Student: The target is a MarR family DNA-binding transcriptional regulator from Bacillaceae: MEHSLLDSSVGYLLNRTALNLNNLFARRLKDYNITPEQFVLITRLIEEEGISQKELALRSEKDPPGITRMLDNMLAKGLITKQHNDRRSLAIYLTEEARAIYKDLLIIEHQTMKDIINGLTEEQVNSLKTLLSQIKQNIGELV

The starting minibinder, 65 residues long, is: MSEAGRRSRRALRRFARLSREKVAELEERLARGEDPERTRRLLARYREAYEVALEILKDFPTLYS

Predicted complex (target, then binder):
């Protein structure tokens, strides 16, 4: 055989592509000392600040121990604060430092998305999103 | 569009609006000569933030919804 069985596997292609995308994005974020996962948390907080750590974990599809470590790291970096609110829980907020760089992170994320779909039509991108969403749903029903 | 997509689009629109408001404020400061070098630098950053937000909103249905 001149090619591996793995080269034709949907699972291998999905995993390989996701790893490569994450590595590309991480490399482009390097100068901001932000990981791709921290970018997701910052984006969720831009969408709605003052949510609990539990709610943030749910919206980021991240397990509780992983989110705790990540939030502690972000707190130490000065990207977030935690504040008591009148609802008996700690609310998570972005600092002014995180807000000041968010537009730069958006530029990087947006250009990365445009780069990875280079050579695809809008119809092909829409079809791809549908197929990936179905696969994600199938996996979610098994785990 | 999903509820998460609608929420994200609203947040991005809000970010764009706040960036444009900041641009207007900085333009007034520059006209008054207030710290012109720093004000020009900030103005460039917020004009870019506004343009980035608008560009992403145009691509939102394809890339992010």
């Amino acid at each position: 055989m001149e090619h591996s069985l793995l080269d034709s596997s949907v699972g291998y292609l999905l995993n390989r592509t996701a790893l490569n995308l994450n590595n590309l994005f991480a490399r482009r974020l390097k100068d901001y000392n932000i990981t791709p996962e921290q970018f997701v948390l910052i984006t969720r907080l831009i969408e709605e600040e003052g949510i609990s750590q539990k709610e943030l974990a749910l919206r980021s599809e991240k397990d509780p121990p992983g989110i705790t470590r990540m939030l502690d790291n972000m707190l130490a970096k000065g990207l977030i604060t935690k504040q008591h609110n009148d609802r008996r829980s700690l609310a998570i907020y972005l600092t002014e430092e995180a807000r000041a760089i968010y537009k730069d992170l958006l530029i990087i994320e947006h250009q990365t998305m445009k780069d990875i779909i280079n050579g695809l039509t809008e119809e092909q991108v829409n079809s791809l999103k549908t197929l990936l969403s179905q696969i994600k749903q199938n996996i979610g029903e098994l785990v | 569009m999903s509820e998460a997509g609608r929420r994200s689009r609203r947040a991005l629109r809000r970010f764009a609006r706040l960036s444009r408001e900041k641009v207007a404020e900085l333009e007034e400061r520059l006209a008054r000569g207030e710290d012109p070098e720093r004000t020009r630098r900030l103005l460039a950053r917020y004009r870019e933030a506004y343009e980035v937000a608008l560009e992403i909103l145009k691509d939102f249905p394809t890339l992010y919804s």

Where do they meet?

Tutor: The binder's first helix lies against target E47 and Y102 to L106, while its second runs from target K103 past H110 to K129. All structures and outcomes here are computed, not measured, with each effect resting on a model's assessment of the interface.

Student: Mutations are in the binder, and the partners they touch are in the target. Take S to R at position 8 and F to M at position 15. S8 hydrogen-bonds to E47; F15 touches Y102, K103 and L106.

Tutor: This design is expected to be a much stronger binder and becomes the current lead. R8 meets T43 and forms a salt bridge with E109, while M15 keeps K103 and L106. The charge pair may help, but neither mutation is isolated.

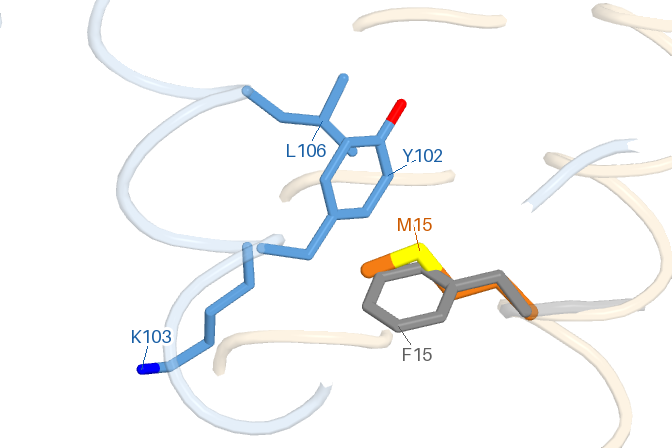
F to M at position 15 (old side chain gray, new orange) beside target Y102, K103 and L106 (blue). Throughout, dashed lines are the polar contacts of just the one model drawn; only those that persist from model to model count as bonds in the text.

Student: What about M to Y at position 15, against K103 and L106?

Tutor: The modelled interaction gets weaker. Y15 adds I46, Y102 and hydrogen bonds to the R99 and K103 backbone, so its contacts don't explain the loss.

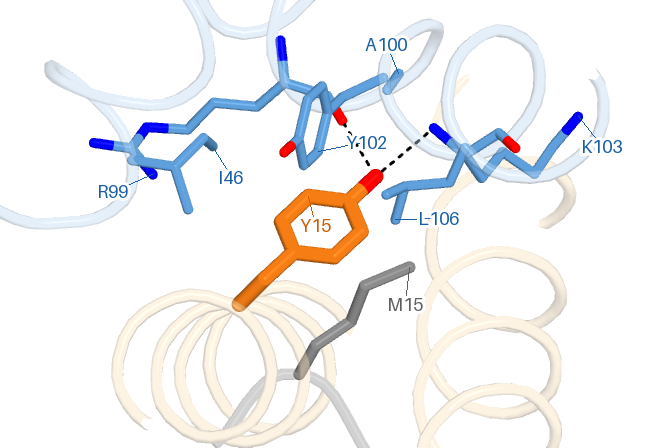
M to Y at position 15, with target I46, R99 and K103.

Student: And I to T at position 56 with S to D at position 65? I56 touches L106 and H110; S65 makes a backbone hydrogen bond with K129.

Tutor: The calculation strongly disfavors this, and no reliable pose emerges. Polar threonine may suit L106 poorly, though either mutation could be responsible.

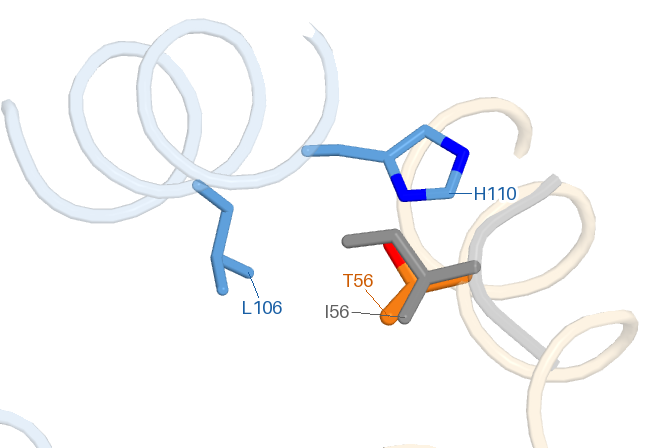
I to T at position 56, overlaid on the earlier pose near target L106 and H110.

Student: Y to W at position 46? That tyrosine has no steady partner.

Tutor: It is expected to be a weaker binder. W46 only grazes K103, leaving the cause unclear.

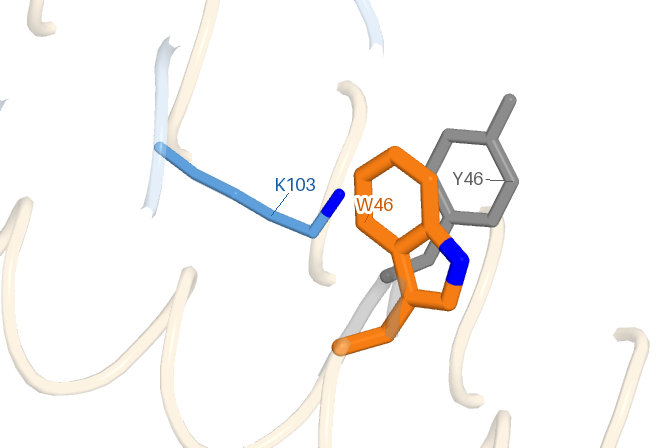
Y to W at position 46, near target K103.

Student: R to L at position 7 and E to D at position 55? R7 pairs with E47 and touches R59; E55 pairs with K114 and touches H110.

Tutor: The modelled interaction gets much weaker, and the binder's placement is uncertain. Leucine cannot form a salt bridge, and the shorter aspartate may miss its partner.

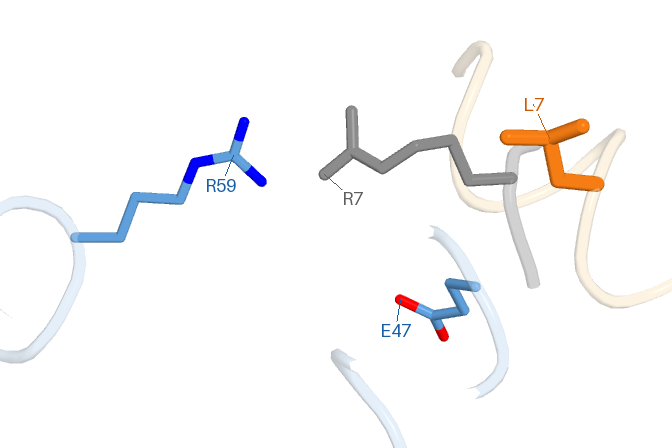
R to L at position 7, with target E47 and R59.

Student: Suppose we combine M to Y at position 15, R to V at position 45 and Y to W at position 46. M15 touches K103 and L106, R45 sits near the likewise positive K103, and Y46 lacks a partner.

Tutor: The calculation favors this, making it the current lead. Y15 reaches I46, Y102 and the R99 and K103 backbone, V45 touches A100 and K103, and W46 rests on R99 and A100. Each aromatic mutation loses alone, so valine may accommodate them by removing bulk and repulsion.

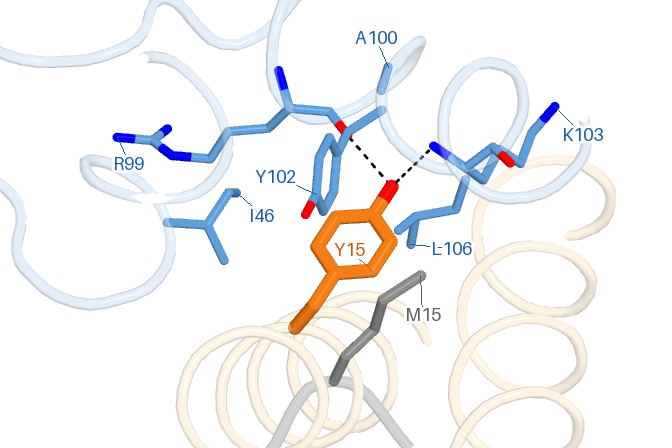
M to Y at position 15, among target I46, Y102, K103 and L106.

Student: I to V at position 56 and T to Y at position 62? I56 touches L106 and H110; T62 touches V125 and hydrogen-bonds to E122 and, through backbone, K129.

Tutor: The modelled interaction gets stronger, and both carry forward. V56 keeps only H110, while Y62 trades the E122 hydrogen bond for packing across I117, E122 and V125. The ring may cover more nonpolar surface, though its contribution isn't isolated.

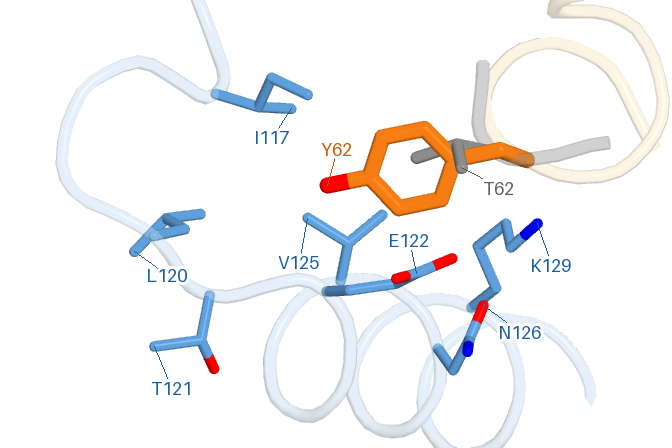
T to Y at position 62, with target I117, E122 and V125.

Student: R8 pairs with E109. What does R to F at position 8 do?

Tutor: This is expected to be a stronger binder and becomes the current lead. F8 settles against T43 and L106, and binder Y64 now hydrogen-bonds to E109. Nonpolar packing seems to suit this spot better than a charge pair.

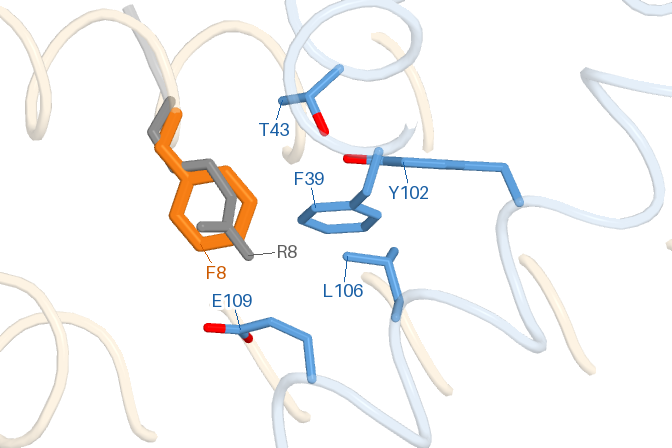
R to F at position 8, with target T43, L106 and E109.

Student: R to Y at position 7? R7 touches R44 and R59 and pairs with E47.

Tutor: The modelled interaction is about the same, so the current lead stays. Y7 lies against T43 and R44, and binder E3 pairs with R44, perhaps offsetting the lost salt bridge.

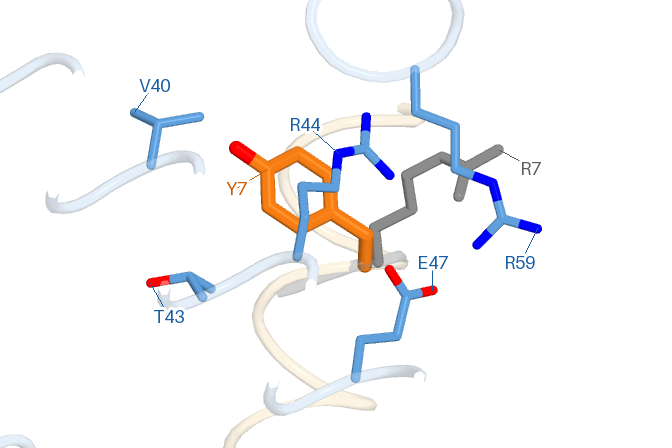
R to Y at position 7, near target T43, R44 and E47.

Student: V to R at position 45 and Y to T at position 62? V45 touches K103; Y62 covers I117, E122 and V125.

Tutor: The calculation has no real preference, so neither is kept. R45 just brushes A100 and K103, and T62 retains only the backbone bond with K129. The contacts don't explain this tolerance, which cautions against crediting V45 or Y62 alone.

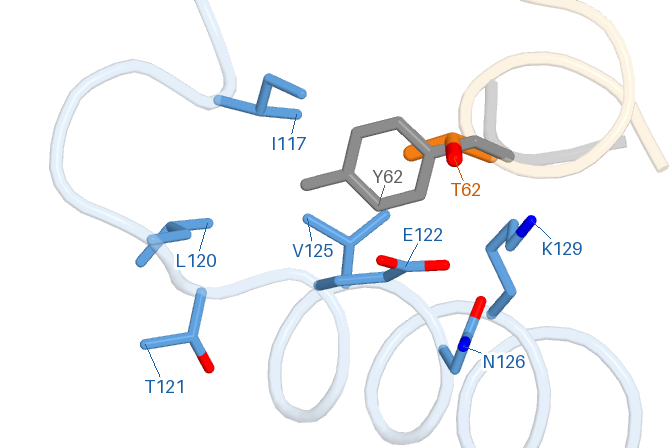
Y to T at position 62, with target I117, V125 and K129.

Student: W to Y at position 46, V to I at position 56 and Y to L at position 62? W46 touches R99 and A100, V56 touches H110, and Y62 spans I117, E122 and V125.

Tutor: Predicted binding hardly changes, and the current lead stands. Y46 hydrogen-bonds to E96, I56 regains L106, and L62 keeps E122 and V125. These look like comparable ways to fill the same spaces.

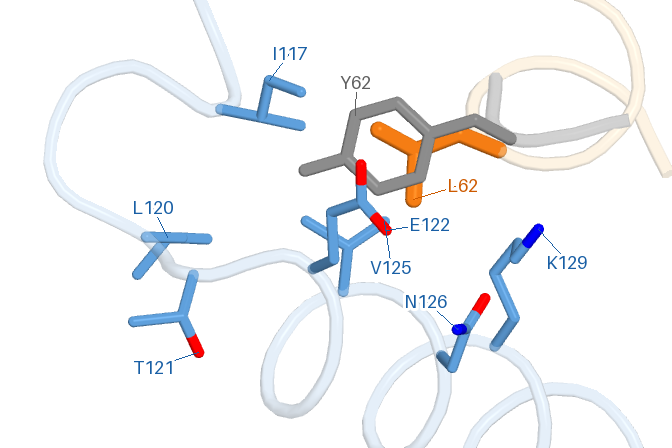
Y to L at position 62, with target E122 and V125.

Student: F to E at position 8 and D to I at position 59? F8 touches T43 and L106; D59 hydrogen-bonds to H110.

Tutor: This is expected to be a much weaker binder. E8 finds no steady partner, and I59 touches H110 without the hydrogen bond. Both losses may matter, and target E109 may repel the glutamate.

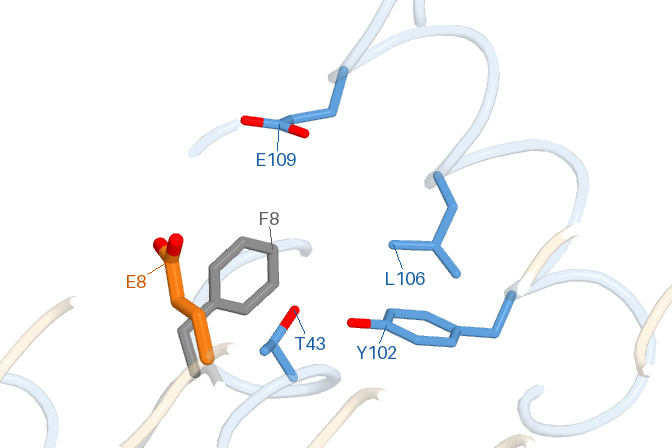
F to E at position 8, near target T43, L106 and E109.

Student: L to R at position 54, where leucine has no steady partner?

Tutor: The modelled interaction is essentially unchanged, and leucine stays. R54 also finds no partner, suggesting it lies outside the interface.

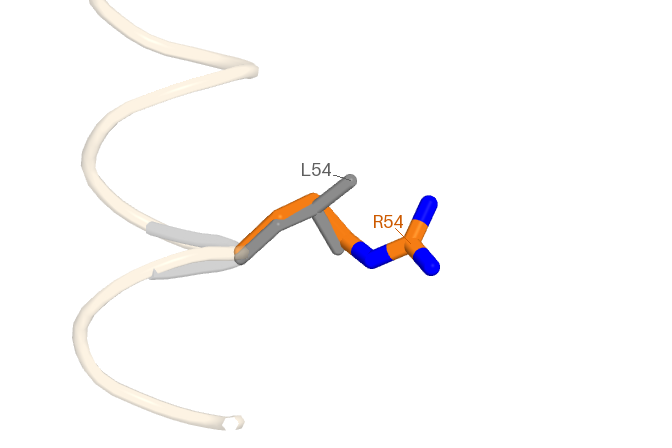
L to R at position 54, with no target residue close enough to draw.

Student: E to N at position 48, V to M at position 52 and L to F at position 63? E48 pairs with K103, V52 touches L106 and I107, and L63 touches I117.

Tutor: The calculation disfavors this design. M52 adds H110, and F63 adds H110, M113 and K114, but binder positions 48 and 7 lose their salt bridges. Those losses, or crowding, may outweigh the extra contact.

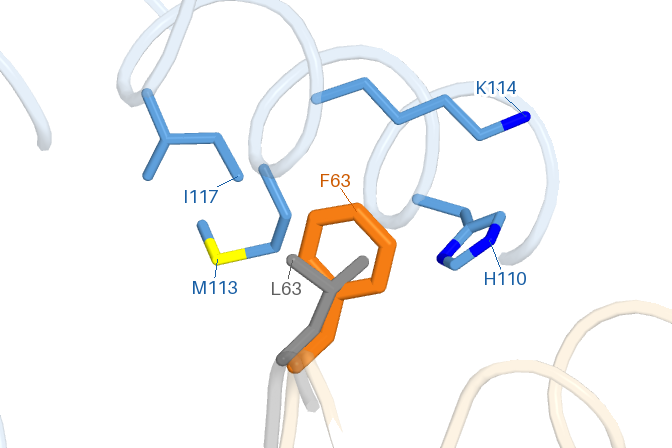
L to F at position 63, with target H110, M113, K114 and I117.

Student: R to V at position 14, Y to Q at position 15 and A to L at position 49? R14 touches E47, Y15 sits among I46, Y102, K103 and L106, and A49 touches K103.

Tutor: The modelled interaction gets far weaker, with no dependable pose. Losing the ring or crowding K103 are possible causes.

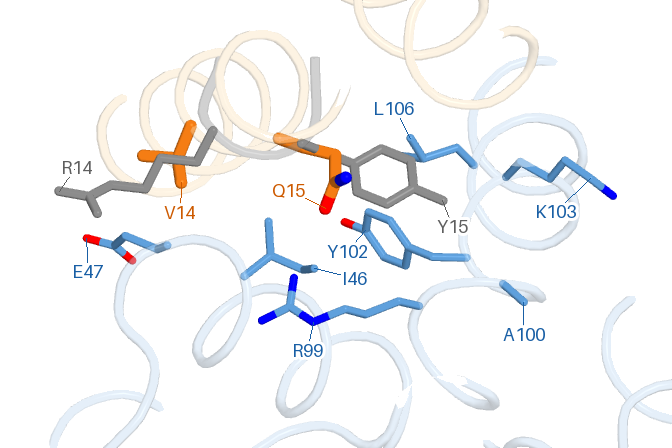
Y to Q at position 15 and R to V at position 14, near target I46, E47 and K103.

Student: And F to S at position 8, against T43 and L106?

Tutor: It is strongly disfavored by the calculation. S8 merely skims R44, and binder R7 loses its salt bridge to E47. Serine is probably too small to replace the ring's packing.

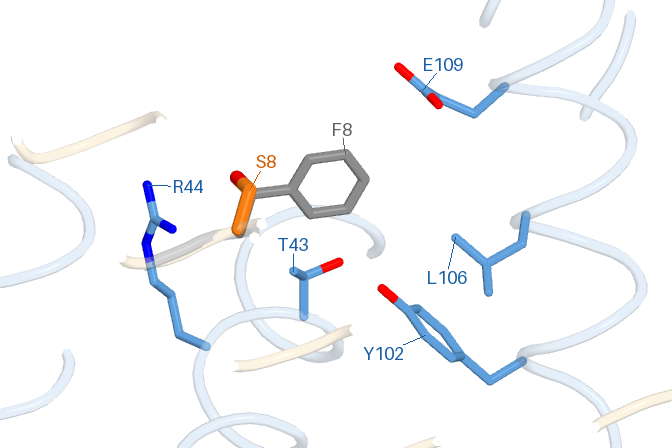
F to S at position 8, with target T43, R44 and L106.

Student: V to I at position 52, D to Q at position 59 and Y to Q at position 64? V52 touches L106 and I107, D59 hydrogen-bonds to H110, and Y64 hydrogen-bonds to E109 while touching H110 and M113.

Tutor: A much weaker binder is expected. I52 adds K103, but Q59 loses the hydrogen bond and Q64 only grazes K129. The losses around target H110 plausibly account for this.

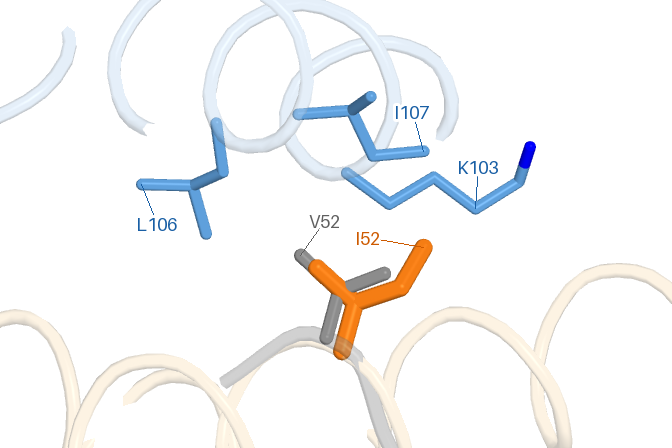
V to I at position 52, with target K103, L106 and I107.

Student: V to A at position 45, E to A at position 48 and Y to R at position 64? V45 and E48 contact K103; Y64 covers E109, H110 and M113.

Tutor: The modelled interaction gets much weaker. A45 scarcely reaches K103, A48 loses the salt bridge, and R64 pairs with E109 but gives up the packing. That charge pair apparently cannot cover the combined losses.

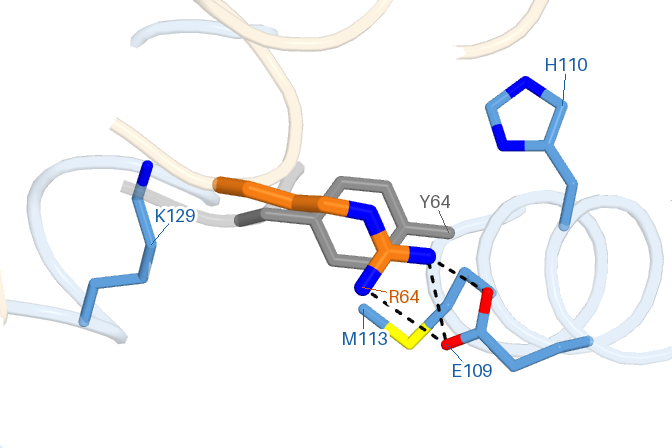
Y to R at position 64, with target E109, H110 and M113.

Student: Y to W at position 15, P to E at position 61 and Y to K at position 64? Y15 and Y64 sit as before; P61 makes a backbone hydrogen bond with K129.

Tutor: The calculation heavily disfavors this and cannot place the binder reliably. Tryptophan may be too bulky, replacing proline may alter the backbone, and lysine lacks a ring, but these effects can't be separated.

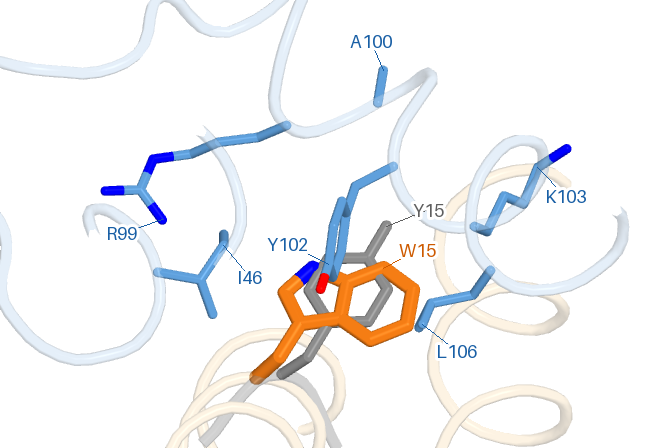
Y to W at position 15, near target I46, Y102 and K103.

Student: Which design ranks best overall?

Tutor: The current lead, with F8, Y15, V45, W46, V56 and Y62, has a confidently modelled interface and is expected to be a much stronger binder than the start: MSEAGRRFRRALRRYARLSREKVAELEERLARGEDPERTRRLLAVWREAYEVALEVLKDFPYLYS

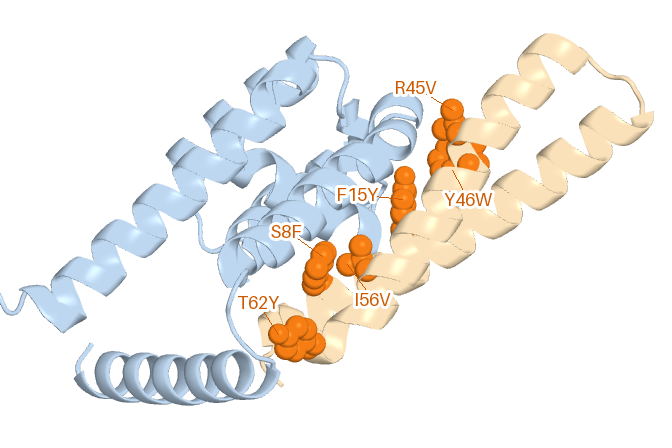
The final complex, with the target pale blue, the binder pale orange and side chains differing from the start as orange spheres.

Student: So what does this target want from a binder?

Tutor: The predictions most clearly favor phenylalanine at position 8, against target T43 and L106. They favor Y15 in combination with V45 and W46, but not alone. Designs with several mutations also suggest keeping Y64 against target E109 and M113, D59 bonded to target H110, and E48 paired with target K103. Positions 7, 54 and 62 tolerate some variety, and position 56 accepts valine or isoleucine. The predictions argue against serine at position 8 and, less certainly, against an acid there, a polar residue at 56, or a flexible polar chain replacing either tyrosine at 15 or 64.